Notebook on a Nanobody Against a WGR Domain-Containing Protein

The target is a WGR domain-containing protein from Candidatus Accumulibacter, possibly one domain of a longer chain. The site mixes two chemistries. Nonpolar side chains from a strand, a helix and a loop offer greasy surface, but glutamates, arginine and lysine sit among them. A binder must cover the nonpolar parts without stranding its own polar groups or placing like charges together. Structures and binding effects alike were computed by a structure predictor; they are presumably reasonable guesses, and nothing was measured.

The target sequence: MRVRWETSTRYYEVRLMRDLLQDWVLVVSRGGKTSRLGALRTLFVSSEEEGMKMIEALEKVRTRRGYVRVPV

The starting nanobody: QVQLQESGGGLVQPGGSLRLSCAASGSSISGYQLGWYRQAPGKQRELVAAINSGGNAFYADSVKGRFTISRDNAKNTVYLQMNSLKPEDTAVYYCTAFYGLTLPQYWGQGTQVTVSS

Folding the sequences together gives this model.
């Protein structure tokens, strides 16, 4: 599961996946679209369902902050 | 499940204006992100404009300042106001919708816009 949101200048992207140990993780990548200094963060989640709930919460915040979803 | 139908395409001279409409049925567009893509012959489909559920808009660089996306949730409709049209804007324009994480992106049938002398 991969979801990306953008403004005209910034991006915010999440991937929900299993790691090499079969744990569910949420990988967050964010920054300025023209910058090479974006941030990468990995969060462990207890299940795919909990990861999906976290992405839904992120979508609400991104929407409130003026992001639009873009196809990946 | 939502169905989308575009209207308002046509032939227009360079510098002219058109307003595209996209009527949604089957579901309220409240909570949806809506958008417009276009595809010119021989080219890939590209995002033109999108408007999120909170009313914030995104524009491709090629249309900024010329195009305005808007939504009317009460009328279940999204619009694209296209001003200062150029021959490069000639394409089939598609209305689209996103809802939630698991539902597919919904697409209209497309409406032709032709900008020519």
């Amino acid at each position: 599961m991969r979801v990306r949101w953008e403004t005209s200048t910034r991006y915010y992207e999440v991937r929900l996946m299993r790691d090499l140990l079969q744990d569910w993780v949420l990988v967050v990548s964010r920054g300025g679209k023209t910058s090479r200094l974006g941030a990468l963060r990995t969060l462990f989640v207890s299940s795919e369902e909990e990861g999906m709930k976290m992405i839904e919460a992120l979508e609400k915040v991104r929407t409130r902050r003026g992001y639009v979803r873009v196809p990946v | 499940q939502v169905q989308l139908q575009e209207s308002g395409g046509g032939l227009v001279q360079p510098g002219g204006s058109l307003r595209l409409s996209c009527a949604a049925s089957g579901s309220s567009i409240s909570g949806y992100q809506l958008g417009w893509y276009r595809q010119a012959p021989g080219k890939q489909r590209e995002l033109v404009a999108a408007i999120n559920s909170g009313g914030n808009a995104f524009y491709a660089d090629s249309v900024k300042g010329r195009f305005t996306i808007s939504r009317d949730n009460a009328k279940n409709t999204v619009y694209l106001q296209m001003n200062s049209l150029k021959p490069e804007d000639t394409a089939v324009y598609y209305c689209t919708a996103f809802y939630g994480l698991t539902l597919p992106q919904y697409w209209g049938q497309g409406t032709q816009v032709t900008v020519s002398s």

Binder residues are numbered sequentially along the chain, not by an antibody scheme. On the target, Met1, Val3 and Glu6 lie in strands, Met52, Ile55, Glu56 and Glu59 in helices, and Lys33 and Gly66 to Pro71 in loops. The starting nanobody had no reliable predicted placement, so its contacts could not be read.

1. The first candidate carried Asn52His in CDR2 and Gly100Phe in CDR3. Neither original residue had a dependable contact to lose. The pair ranked worse than the starting design, which remained the working design. No reliable placement emerged, so the contacts do not explain the drop or divide it between the two substitutions.

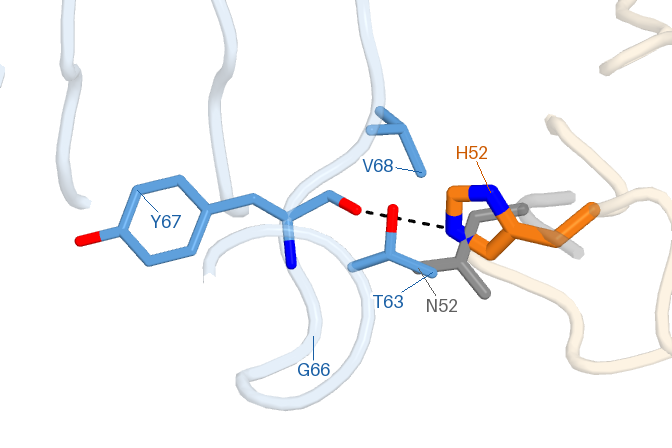
Asn52His with target residues Thr63, Gly66, Tyr67 and Val68; the old side chain is gray, the new one orange and the target's residues blue. Only one of the repeated predictions is pictured each time, with dashes for its possible hydrogen bonds; the description keeps to bonds found in a majority of the models.

2. Gln33Arg exchanged a neutral polar side chain in CDR1 for a longer, positively charged one. The contacts of Gln33 were still undefined. This candidate was expected to hurt binding, and the working design stayed unchanged. Arg33 had no trustworthy contacts either, leaving the cause open.

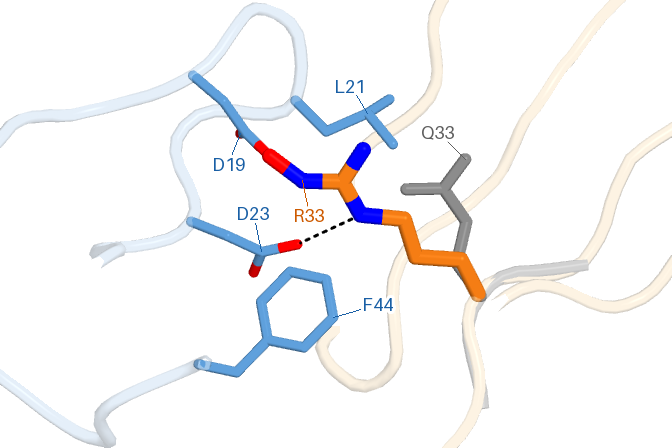
Gln33Arg with target residues Asp19, Leu21, Asp23 and Phe44, the old binder being laid onto the new pose.

3. Phe58Trp replaced one aromatic residue in CDR2 with a larger one. Phe58 had no contact that could be trusted. The candidate ranked far better and became the working design. In its model, Trp58 hydrogen-bonded to Glu6 and lay against Val68 and Val70. Tryptophan probably suited this spot because it joins a broad nonpolar surface to an N–H group that phenylalanine lacks.

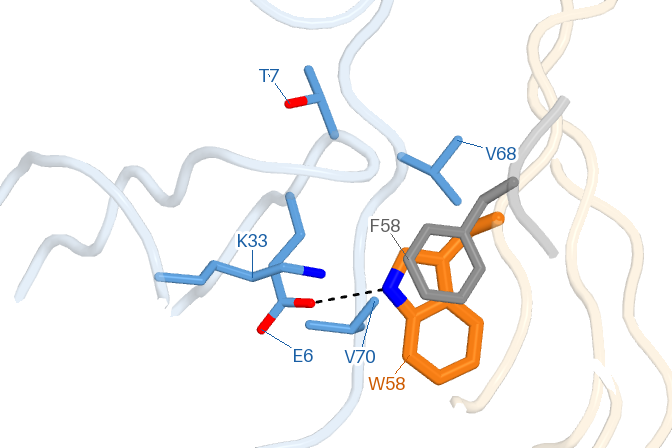
Phe58Trp with target residues Glu6, Thr7, Lys33, Val68 and Val70.

4. Next came Ala57Thr together with Trp58Tyr. Ala57 made only slight contact with Val68, while Trp58 held the Glu6 hydrogen bond and covered Val68 and Val70. The double substitution ranked far worse and was not carried forward. The placement became unreliable, and with it every contact at both positions. Tyrosine's smaller ring system may have covered the valines less well, but the threonine's share cannot be separated.

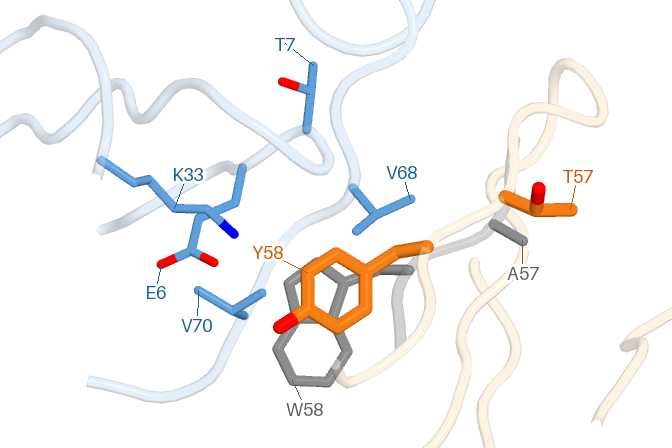
Trp58Tyr and Ala57Thr with target residues Glu6, Thr7, Lys33, Val68 and Val70.

5. Asn56Ser in CDR2 was paired with Gln105Tyr in CDR3. Asn56 rested against Gly66; Gln105 had no lasting contact with the target. Together they were expected to help, and the pair entered the working design. Ser56 kept the Gly66 contact and Tyr105 still found no steady partner, while the unedited Asn52 gained a side-chain hydrogen bond to the backbone of Thr63. That bond may have contributed, but the contacts do not show which substitution mattered.

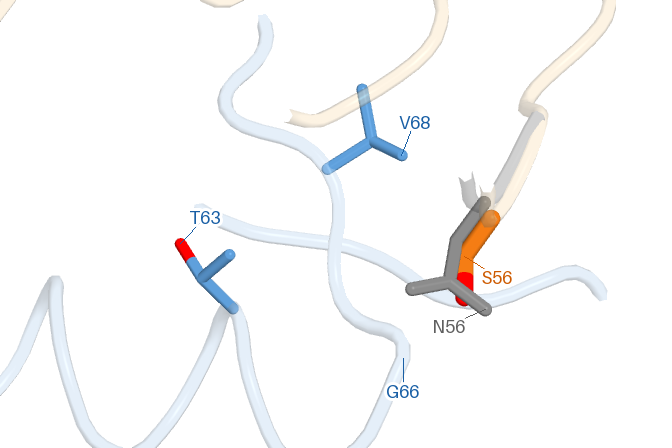
Asn56Ser with target residues Thr63, Gly66 and Val68.

6. Leu101Val trimmed a nonpolar side chain in CDR3. Leu101 sat against Met1, Met52, Ile55 and Glu56. The candidate ranked about level with the working design, which was retained. Val101 gave up Met52, reached Glu59, and made backbone hydrogen bonds to Glu56 and Arg69, while Gly100 lost its own backbone bond to Arg69. These gains and losses may roughly have cancelled.

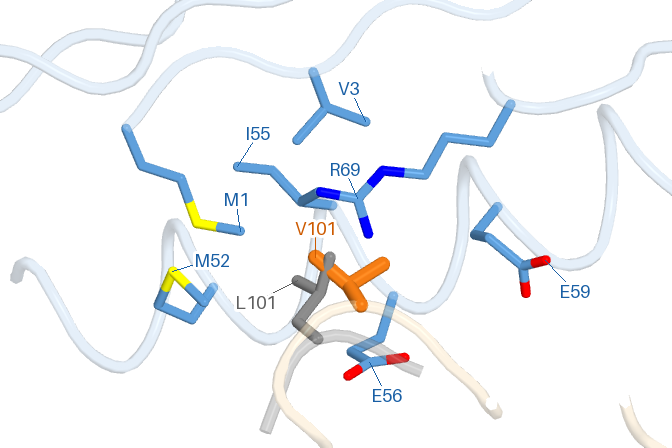
Leu101Val with target residues Met1, Val3, Met52, Ile55, Glu56, Glu59 and Arg69.

7. Ala57Leu placed a bulkier nonpolar side chain beside Trp58. Ala57 grazed Val68 and did little else. The candidate ranked worse, so alanine stayed. Leu57 made no more of Val68 than alanine had, and Asn52 lost its hydrogen bond to the backbone of Thr63. The added bulk probably disturbed its surroundings without earning new contact.

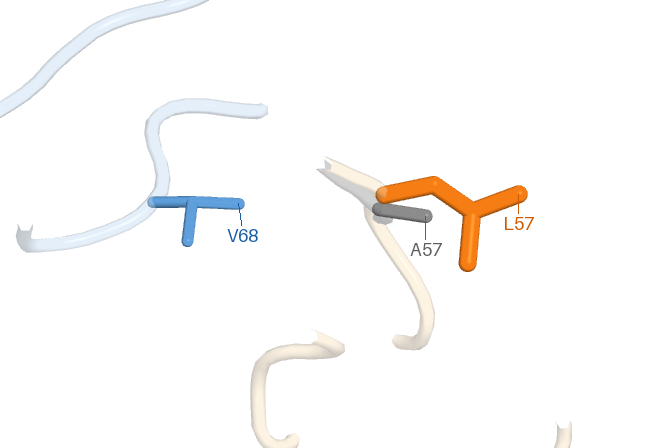
Ala57Leu with target residue Val68.

8. Ala50Phe and Ser53Asp were tried together in CDR2. Ala50 lightly met Val68, and Ser53 lightly met Thr63. The candidate ranked far worse, and the working design was kept. No dependable placement survived. A large ring at 50 and a new negative charge at 53 are both plausible causes, and this pairing cannot tell them apart.

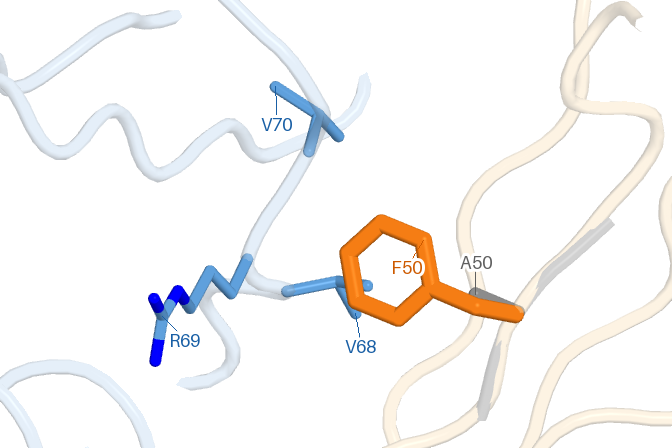
Ala50Phe with target residues Val68, Arg69 and Val70, the variant being laid onto the earlier design's pose.

9. Phe98Ser was combined with Leu101Val, both in CDR3. Phe98 lay against Arg69; Leu101 contacted Met1, Met52, Ile55 and Glu56. The pair ranked better and became the working design. Ser98 kept only a faint contact with Arg69, but Val101 now met Met1, Val3, Ile55, Glu56, Glu59 and Arg69, with a backbone hydrogen bond to Glu56. Thr102, unedited, reached Met52 and hydrogen-bonded to Glu56 through both backbone and side chain. Losing the bulky ring at 98 may have let the loop settle closer. Leu101Val alone had been neutral, so the benefit seems to need Phe98Ser, alone or in combination.

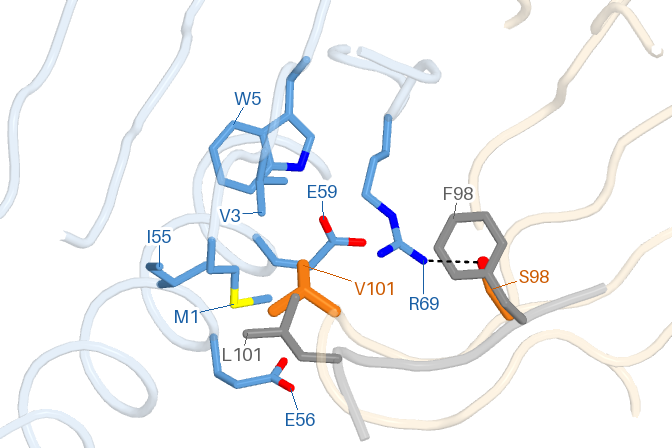
Leu101Val and Phe98Ser with target residues Met1, Val3, Trp5, Ile55, Glu56, Glu59 and Arg69.

10. Trp58Ile tested an aliphatic side chain where Trp58 bonded to Glu6 and covered Val68 and Val70. It was expected to hurt, and tryptophan was retained. Ile58 still met both valines and added Thr7, but the Glu6 hydrogen bond was gone. Isoleucine is nonpolar and cannot replace that bond, which probably accounts for at least part of the loss.

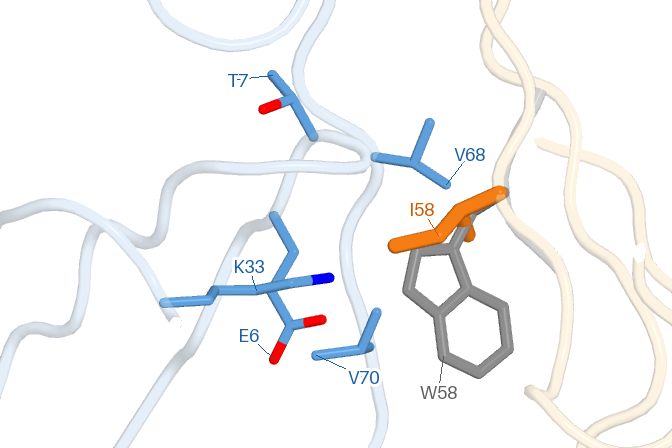
Trp58Ile with target residues Glu6, Thr7, Lys33, Val68 and Val70.

11. Ala50Leu was joined by Tyr105Asp. Ala50 made slight contact with Val68, and Tyr105 slight contact with Arg69. The candidate ranked worse and was set aside. Leu50 covered Val68 and Val70, yet Leu47 lost Val70, Asn52 lost its bond to the backbone of Thr63, and Thr102 lost its packing against Glu56. Asp105 had no steady contact. The larger residue at 50 may have displaced its neighbors, though the aspartate could also have contributed.

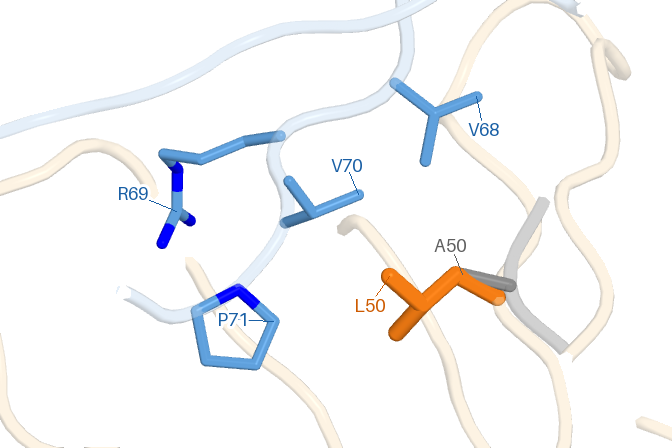
Ala50Leu with target residues Val68, Arg69, Val70 and Pro71.

12. Ala50Asp changed position 50 alone, putting a negative charge where alanine touched Val68 lightly. This ranked far worse, leaving the working design as it was. The predicted placement was no longer dependable. A charged group beside a nonpolar valine is a likely reason.

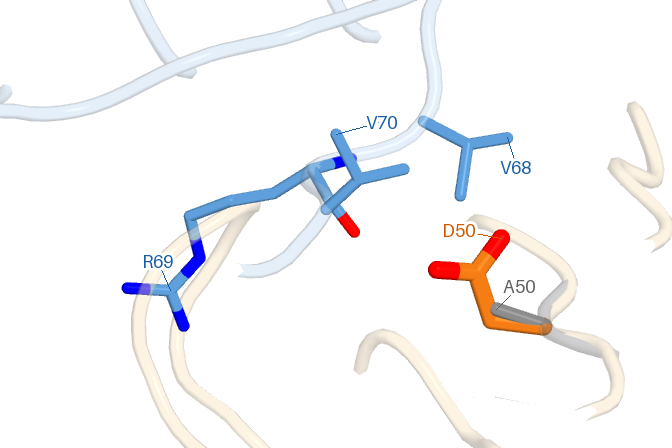
Ala50Asp with target residues Val68, Arg69 and Val70, the variant being laid onto the earlier design's pose.

13. Gly100Tyr gave CDR3 a large aromatic side chain where glycine had none. The backbone of Gly100 hydrogen-bonded to Arg69. The candidate was expected to hurt badly, and glycine was kept. Tyr100 moved against Lys60, the Arg69 bond disappeared, and Val101 lost its contacts with Glu56 and Glu59. There was probably too little room for the ring without shifting the loop.

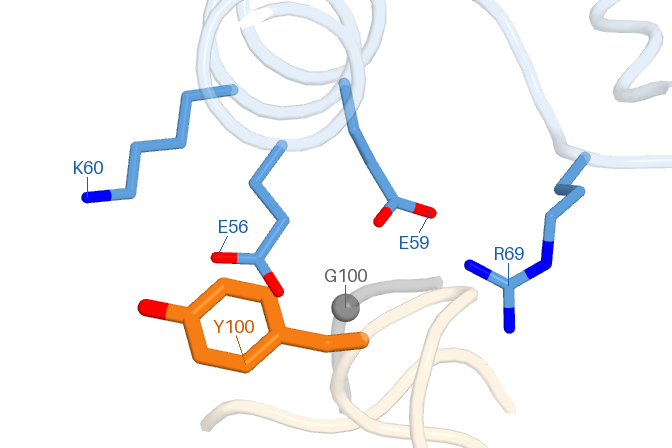
Gly100Tyr with target residues Glu56, Glu59, Lys60 and Arg69.

14. Gln33Ser shortened a polar side chain in CDR1. Gln33 now had a defined role: its side chain hydrogen-bonded to the backbone of Arg69 and lay against that residue. The candidate ranked far worse and was dropped. No reliable contacts remained. Serine is polar too, but probably too short to do the same job.

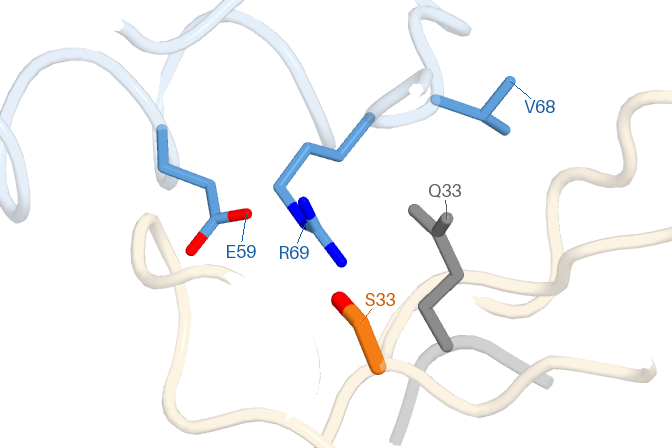
Gln33Ser with target residues Glu59, Val68 and Arg69.

15. Trp58His kept an aromatic ring capable of hydrogen bonding, but a smaller one. Trp58 served Glu6, Val68 and Val70 as before. Histidine ranked worse, so tryptophan stayed. His58 retained all three contacts, including the Glu6 hydrogen bond, so the list of partners alone does not explain the result. Its smaller, more polar ring probably offered the valines less nonpolar cover.

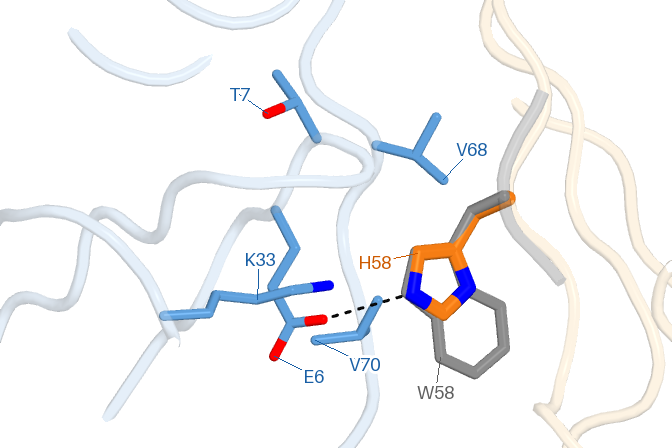
Trp58His with target residues Glu6, Thr7, Lys33, Val68 and Val70.

16. Trp58Met and Val101Gln altered both nonpolar centers. Trp58 held Glu6 and the two valines; Val101 met Met1, Val3, Ile55, Glu56, Glu59 and Arg69, and its backbone bonded to Glu56. The candidate ranked far worse and was not adopted. Neither new residue had a dependable contact. Methionine lacks tryptophan's N–H, and glutamine is more polar than valine, but their effects cannot be separated.

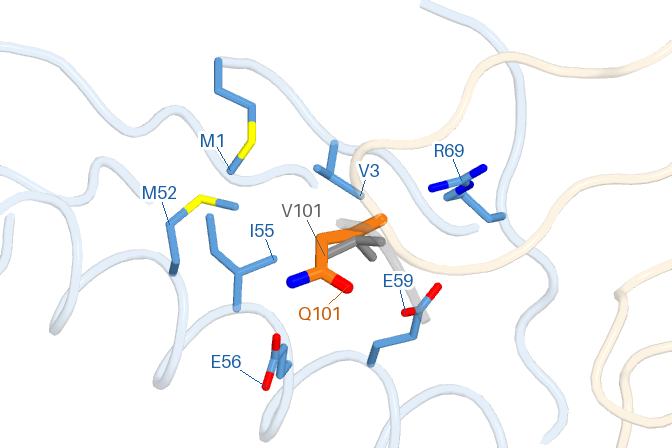
Val101Gln with target residues Met1, Val3, Met52, Ile55, Glu56, Glu59 and Arg69.

The best design overall was the one reached with Phe98Ser and Leu101Val, which also carried Phe58Trp, Asn56Ser and Gln105Tyr. It ranked far better than the starting nanobody, with a confidently predicted interface.

The final sequence: QVQLQESGGGLVQPGGSLRLSCAASGSSISGYQLGWYRQAPGKQRELVAAINSGGSAWYADSVKGRFTISRDNAKNTVYLQMNSLKPEDTAVYYCTASYGVTLPYYWGQGTQVTVSS

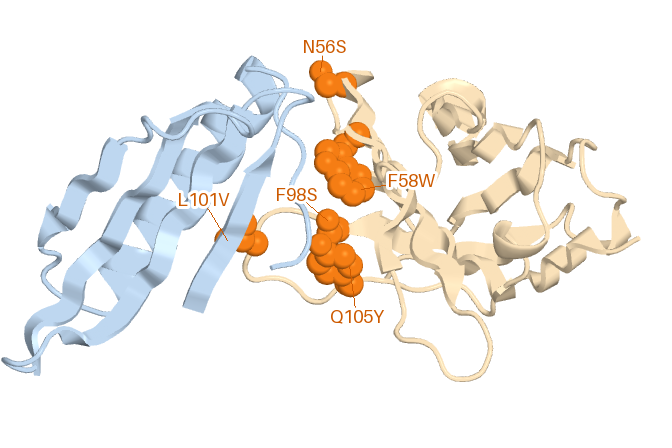
The whole final complex, with the target pale blue, the binder pale orange, and the side chains that differ from the start shown as orange spheres.

What this target wants from a binder, as the predictions favor it, is a large aromatic side chain at 58 that covers Val68 and Val70 and also hydrogen-bonds to Glu6. Tryptophan outranked every alternative tried there, though tyrosine and methionine were tested only alongside other changes. Position 33 favors glutamine, long enough to reach the backbone of Arg69. At 101, a compact nonpolar residue suits the patch around Met1, Val3 and Ile55; leucine ranked about equally when changed alone. Thr102 complements Glu56, and Asn52 bonds to the backbones of Thr63 and Tyr67.

Small residues are favored at 50, 57 and 100. Every larger replacement there ranked worse, though some came in pairs, and a negative charge at 50 did badly by itself. Serine at 98 looks useful beside Val101, but was never tested alone; the separate values of Ser56 and Tyr105 are also unknown. One flaw remains: the binder's Lys64 lies near the target's Lys33, a pairing of like charges best avoided.